Point mutations in a minibinder against a Pseudomonadota oxidoreductase

The target was an oxidoreductase from a Pseudomonadota bacterium.

Target sequence: MAKLIKGREVVAANEWTVVGAEGAPAGATHLILPLADYIKAIEAGEPADRRAPLLTAENVDVSPLVPYLDRVPLVAVNFTTTGDGRGFTQARILRGRHGYRGELRAVGKIRADQMFFLARCGFDAFELLDDEDPATAIAQLDRFSVAYQRSVDGLTRPRRRFGG

Starting binder sequence: DEEAERLEEFLADELVEEVDDVEELEVLVDPYSYDPNEQSYNIFVDLETEDGIKVVVIEVDGIGNREEIVELILELINQ

Co-folded model of the target and the binder:
């Protein structure tokens, strides 16, 4: 069973199920659905508090999700490959361009040693694989908290601007 | 880690030259080690151009061949 971290804490209960090709398991009530299926579900009148969108690397364009961002319980991003920058890019766009302030959950092939980068792009919930150590992952997130405090004090490496 | 900082600077300089119309760029080279005899690095590139935002994340063992690292990052940016 994947371990869920929200913020900097391991969460005992994860009520959400990512729906794969095999469909929703019997009894699952809170479904994370591929974006197109999410939109169909919401437009068919399914309960908005129990359906959430899943983004995948092949759909970096988040525009179809934008009209729903005020209503989603969370947005999940699936990493099919460790270090796929498209998932990081989706998070950056959601947070920076569209002002999404809700839960942004990383799922799939994520590793504890990339948690700092995930957090820097705006992820605040993480479904770790069974073989990943939650303590190691949380330690990486604590680096982000310290870096943020130090950035206020001028210690984090700033972004380089070009062209003015 | 001085090696990581030198690689950060090298990558930032090269990417500005190789990528058209860079508006903002952040490069982080994060050393991690589970073997004191081998050094691994996570590399994070957050790039804004007039065409949009691209983030690349890669892992490398050792940083001795900087040109190969640049080529890999450019390949991923263009996906």
């Amino acid at each position: 069973m994947a371990k869920l971290i929200k913020g900097r804490e391991v969460v005992a209960a994860n009520e959400w199920t990512v729906v794969g090709a095999e469909g929703a398991p019997a009894g699952a009530t809170h479904l994370i659905l591929p974006l197109a299926d999410y939109i169909k579900a919401i437009e068919a009148g399914e309960p908005a508090d129990r359906r959430a969108p899943l983004l995948t690397a092949e759909n970096v364009d988040v525009s179809p999700l934008v009209p729903y961002l005020d209503r989603v319980p969370l947005v999940a991003v699936n990493f099919t490959t460790t270090g796929d920058g498209r998932g990081f890019t989706q998070a950056r766009i959601l947070r920076g361009r569209h002002g999404y302030r809700g839960e942004l959950r990383a799922v799939g092939k994520i590793r504890a040693d990339q948690m700092f980068f995930l957090a820097r792009c705006g992820f605040d919930a993480f479904e770790l694989l069974d073989d990943e150590d939650p303590a190691t992952a949380i330690a990486q997130l604590d680096r982000f908290s310290v870096a943020y405090q130090r950035s206020v004090d001028g210690l984090t490496r700033p972004r380089r601007r070009f062209g003015g | 880690d001085e090696e990581a900082e030198r690689l950060e600077e090298f990558l930032a300089d090269e990417l500005v030259e190789e990528v058209d119309d860079v508006e903002e760029l952040e490069v982080l080279v994060d050393p991690y080690s589970y073997d004191p005899n081998e050094q691994s690095y996570n590399i994070f590139v957050d790039l804004e151009t007039e065409d949009g935002i691209k983030v690349v994340v890669i892992e490398v063992d050792g940083i001795g061949n900087r040109e190969e690292i640049v080529e890999l990052i450019l390949e991923l940016i263009n996906q």

All structures and effects on binding were computed, not measured.

With E24→P in place, the binder was predicted to fall far short of the starting design. E24, in the binder's first strand, had formed salt bridges with target R159 and R161, and the mutant could not be placed reliably on the target. Proline lacks both the charge and the backbone NH that strands use for pairing, so either loss could have been responsible.

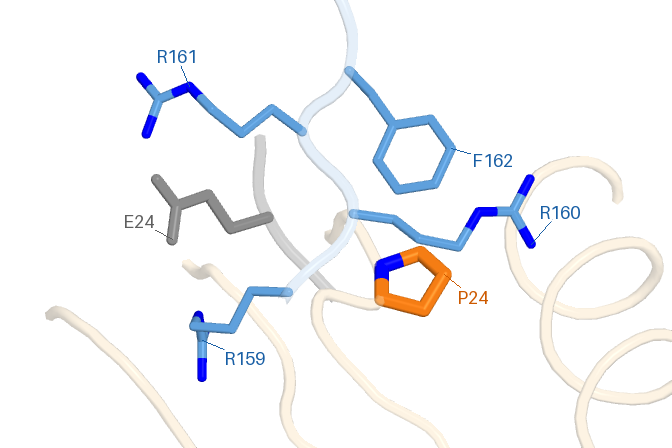
E24→P laid onto the earlier design's pose near target R159, R160, R161 and F162, with the old side chain gray, the new one orange and target residues blue. These views use one predicted model apiece and draw its polar contacts as dashes; some don't hold up in repeat predictions, and the text doesn't count them.

Predicted binding under N42→D was severely impaired. N42, in the binder's second strand, had rested against target F117 and hydrogen-bonded to both the backbone and side chain of target D113. No convincing complex emerged with aspartate, probably because its side chain cannot donate hydrogen bonds and would bring a negative charge up to another.

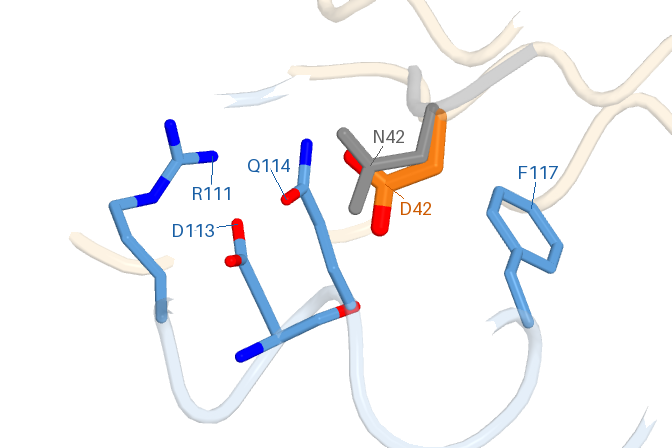
N42→D laid onto the earlier pose, with target R111, D113, Q114 and F117.

Should F44→L be made, the prediction ran, recognition of the target would improve. In the binder's second strand, phenylalanine had lain against target F117 and C121, whereas leucine met F117 and R120. Binder D46 also gained a salt bridge to target R120, and binder E9 gained one to target R157. The smaller hydrophobic side chain may have left room for R120 to reach D46. This mutant became the best design so far.

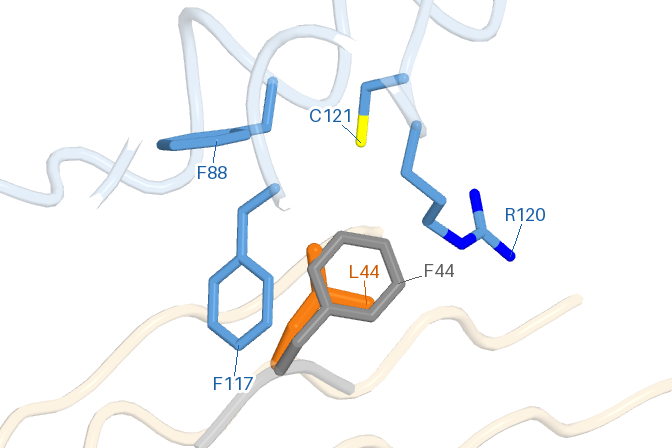
F44→L with target F88, F117, R120 and C121.

There was reason to expect that E24→S, added to that design, made binding neither stronger nor weaker. The salt bridges to target R159 and R161 disappeared, but serine stayed in contact with both and hydrogen-bonded to R159. The charge therefore seemed dispensable, which suggested that proline had failed through its effect on the backbone. The mutation was not kept.

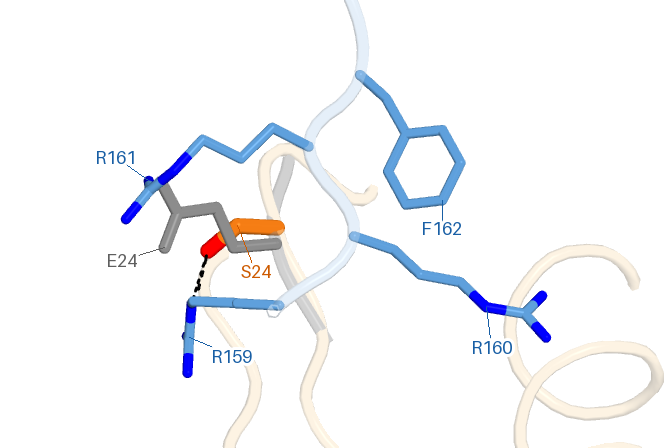
E24→S with target R159, R160, R161 and F162.

Introducing L25→F was predicted to lower binding. L25, in the binder's first strand, had shared a backbone hydrogen bond with target R160, and phenylalanine leaned on target F162 instead. Binder V22 lost its packing against F162, binder E23 lost its backbone hydrogen bond to the same residue, and binder E9 parted from target R157. The bulky ring may have displaced this end of the target from the strand.

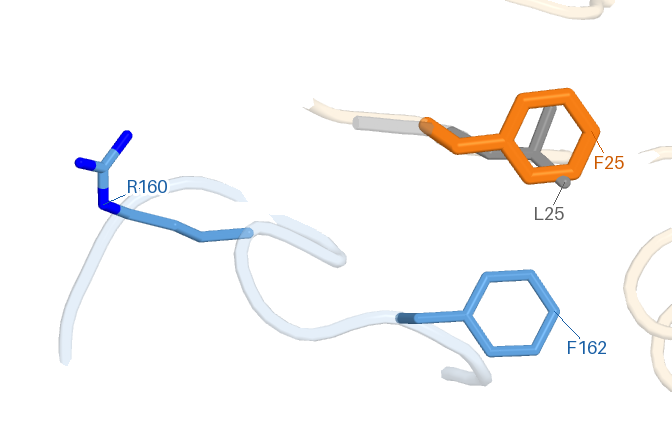
L25→F with target R160 and F162.

With K54→M in place, the modelled binder appeared to match the best design so far. At this position in the binder's third strand, lysine and methionine alike only grazed target T89, so the positive charge seemed to contribute little. Lysine was retained.

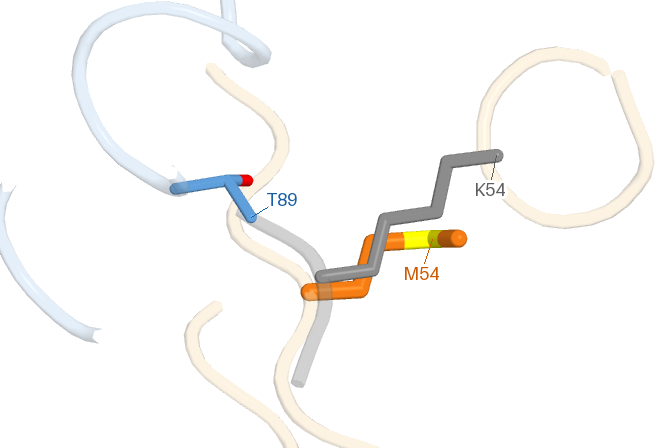
K54→M with target T89.

Computed binding under I53→Y was greatly weakened. I53, in the binder's third strand, had nestled against R92, I93 and R97 on a target helix, and the mutant had no dependable binding mode. A surface made of isoleucine and arginine stems plausibly suited a compact aliphatic group better than a large ring with a polar tip.

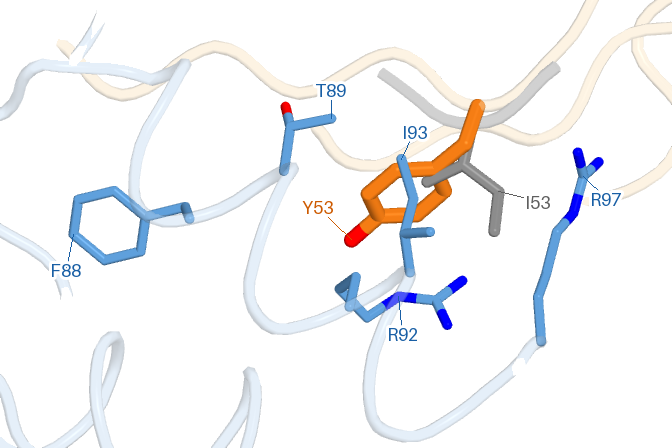
I53→Y laid onto the earlier pose, with target F88, T89, R92, I93 and R97.

If L25→I were made, recognition of the target was expected to improve. The backbone hydrogen bond to target R160 gave way to a glancing contact with target R159, and binder L44 stopped touching target R120. These contacts did not explain the gain, though β-branched isoleucine may have favored the strand conformation. Since phenylalanine had lost the same hydrogen bond, that loss alone was unlikely to account for its poorer result. The best design so far now carried L25→I/F44→L.

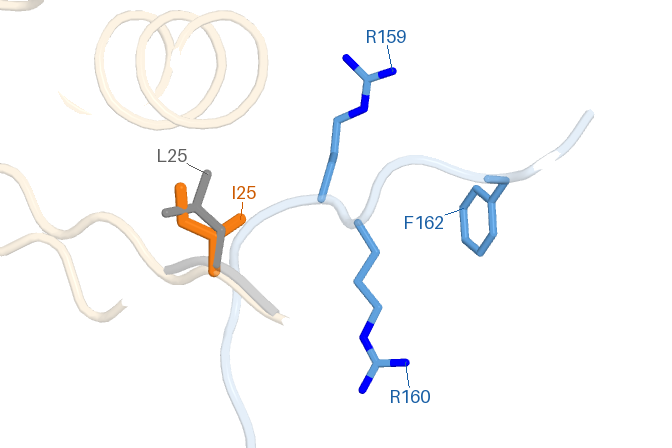
L25→I with target R159, R160 and F162.

There were grounds to expect that N42→L made binding much weaker. In the best design so far, the asparagine hydrogen-bonded to target D113 and Q114 while touching F117. With leucine, no trustworthy complex was found. Both an acidic and a hydrophobic replacement of similar size had now failed, pointing to a need for the amide's hydrogen bonds.

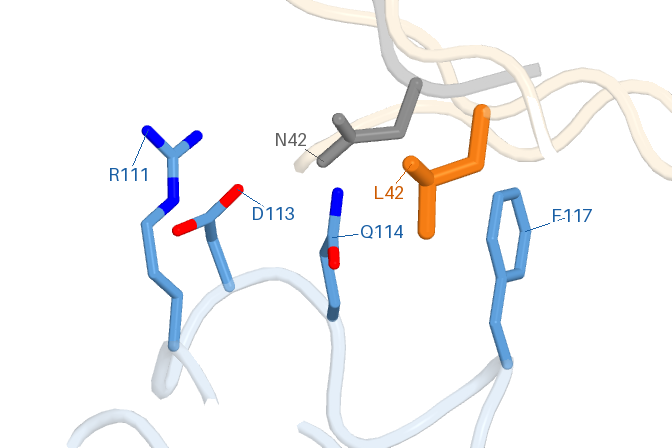
N42→L laid onto the earlier pose, with target R111, D113, Q114 and F117.

Introducing D46→R lowered predicted binding sharply. From the binder's second strand, D46 had formed salt bridges with target R92 and R120, and the mutant's position on the target was uncertain. A long, positive side chain between those arginines would presumably turn attraction into repulsion and crowding.

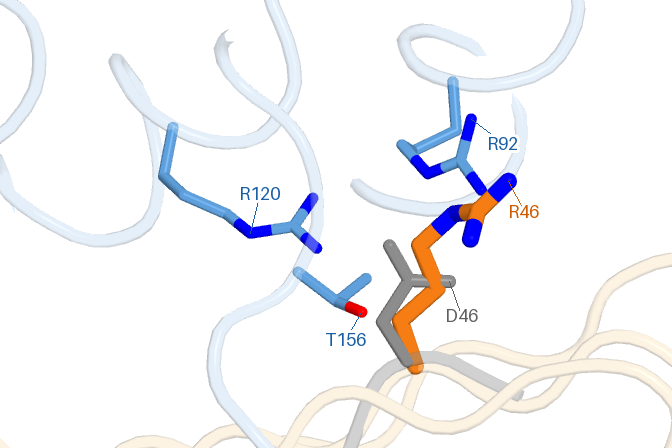
D46→R laid onto the earlier pose, with target R92, R120 and T156.

With D30→Q in place, the binder was computed to trail the best design so far by a wide margin. D30, in the binder's first strand, had touched target F117 and formed a salt bridge with target R143. Glutamine yielded no reliable bound arrangement, suggesting that a longer, neutral side chain could not stand in for the short acid.

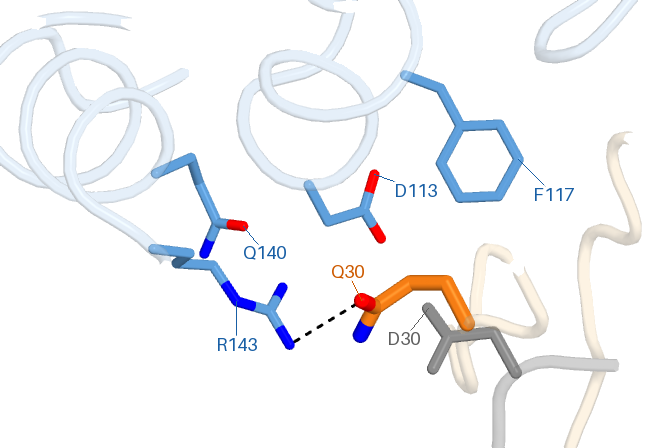
D30→Q with target D113, F117, Q140 and R143.

Modelled binding under E9→D was preserved. E9, in the binder's first helix, had no persistent target contact in the best design so far, while aspartate formed salt bridges with target R157 and R160. These brought no evident benefit, perhaps because pairing with loop arginines barely repaid the cost of ordering them and displacing water. The mutation was not carried forward.

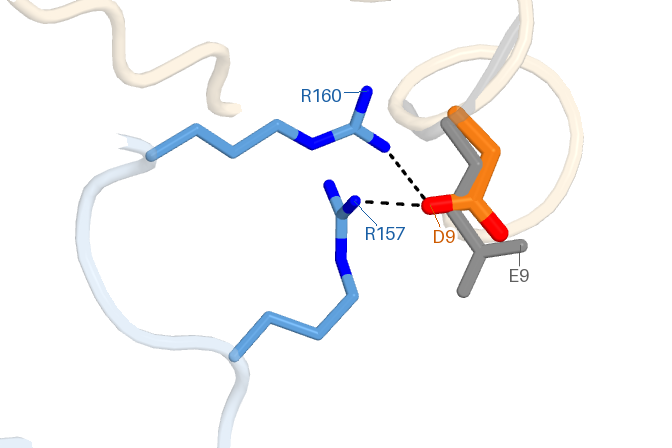
E9→D with target R157 and R160.

Were E59→K made, recognition of the target was predicted to deteriorate. E59, in the binder's third strand, had formed a salt bridge with target R111, but lysine found no lasting partner. Binder Y32 also shifted from target D113 to target R143. Replacing a complementary charge with a like one was the probable cause.

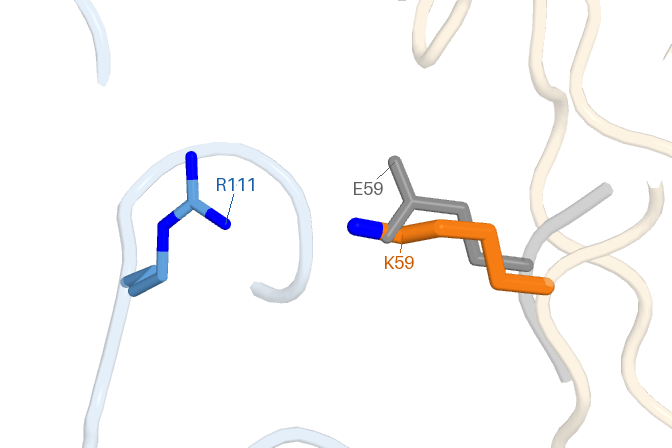
E59→K with target R111.

There was reason to expect weaker binding from E26→L. E26, in the binder's first strand, had formed a salt bridge with target R120, which leucine merely brushed. Binder D46 lost its packing and salt bridge with R120 as well, so the glutamate may have held that arginine where both acids could reach it.

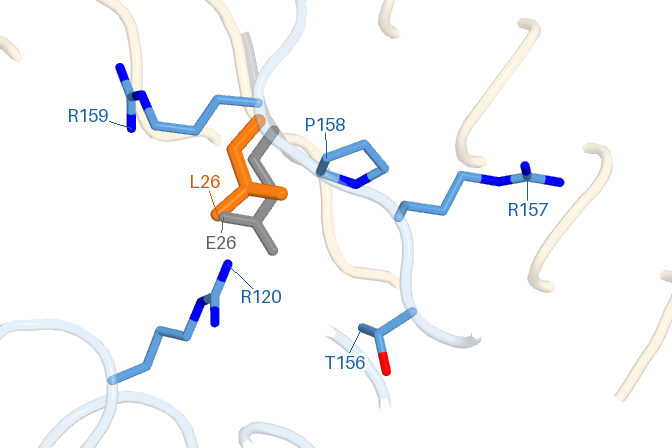
E26→L with target R120, T156, R157, P158 and R159.

Introducing E26→R was predicted to reduce binding drastically. The acid facing target R120 became a base, and no credible docked structure resulted. Reversing this charge cost more than removing it had, consistent with repulsion adding to the loss of the salt bridge.

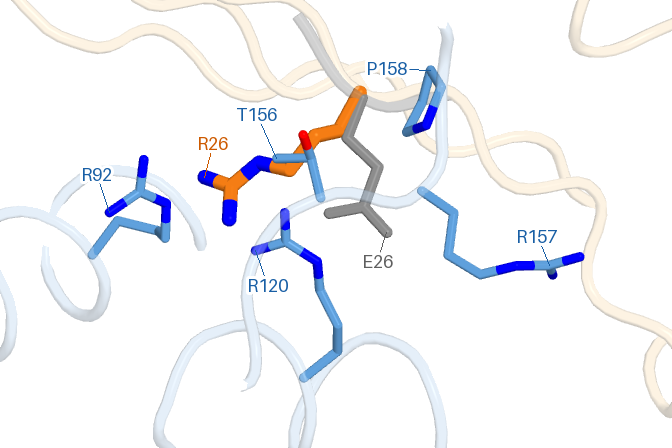
E26→R laid onto the earlier pose, with target R92, R120, T156, R157 and P158.

With K54→I in place, the modelled binder appeared to underperform the best design so far. Isoleucine made only marginal contact with target T89, as lysine had, so the contacts offered no explanation. Because methionine had been tolerated, branching seemed a likelier cause than the lost charge.

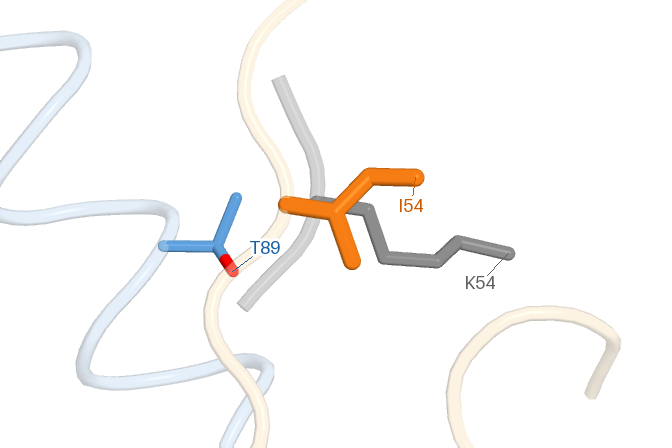
K54→I with target T89.

The best design overall carried L25→I/F44→L and was predicted to bind far better than the starting design, with a confidently modelled interface.

Final binder sequence: DEEAERLEEFLADELVEEVDDVEEIEVLVDPYSYDPNEQSYNILVDLETEDGIKVVVIEVDGIGNREEIVELILELINQ

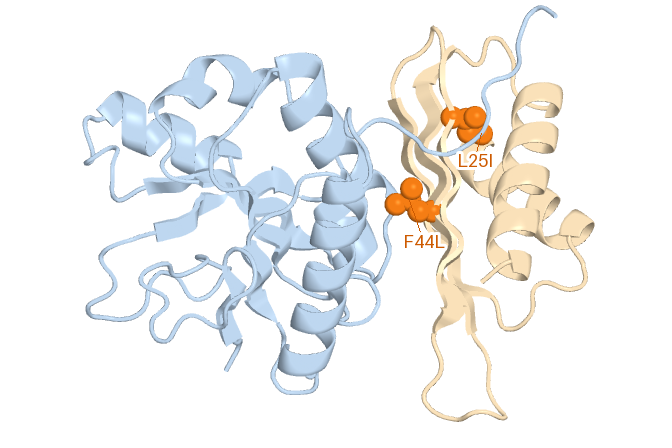
The whole final complex, with the target pale blue, the binder pale orange and the changed side chains, I25 and L44, as orange spheres.

Taken together, the predictions favored a binder whose strands laid compact hydrophobic side chains against the target's helices. Binder L28, L44 and V57 covered target F117, binder V55 met target F88 and T89, and binder I53 lay against target R92, I93 and R97, although binder positions 28, 55 and 57 were never varied. Aliphatic residues fared better than the aromatics tried at binder positions 25, 44 and 53, with isoleucine best at 25.

Around that patch, the predictions favored acids facing the target's arginines: binder E26 with R120, D30 with R143, D46 with R92 and R120, and E59 with R111. They also favored an amide at binder position 42 for hydrogen bonding to target D113 and Q114. Salt bridges from binder positions 9 and 24 to the target's terminal loop seemed to matter less. The changes to avoid in the binder were a positive charge at 26, 46 or 59, a neutral residue at 26 or 30, loss of the amide at 42, proline at 24 and isoleucine at 54.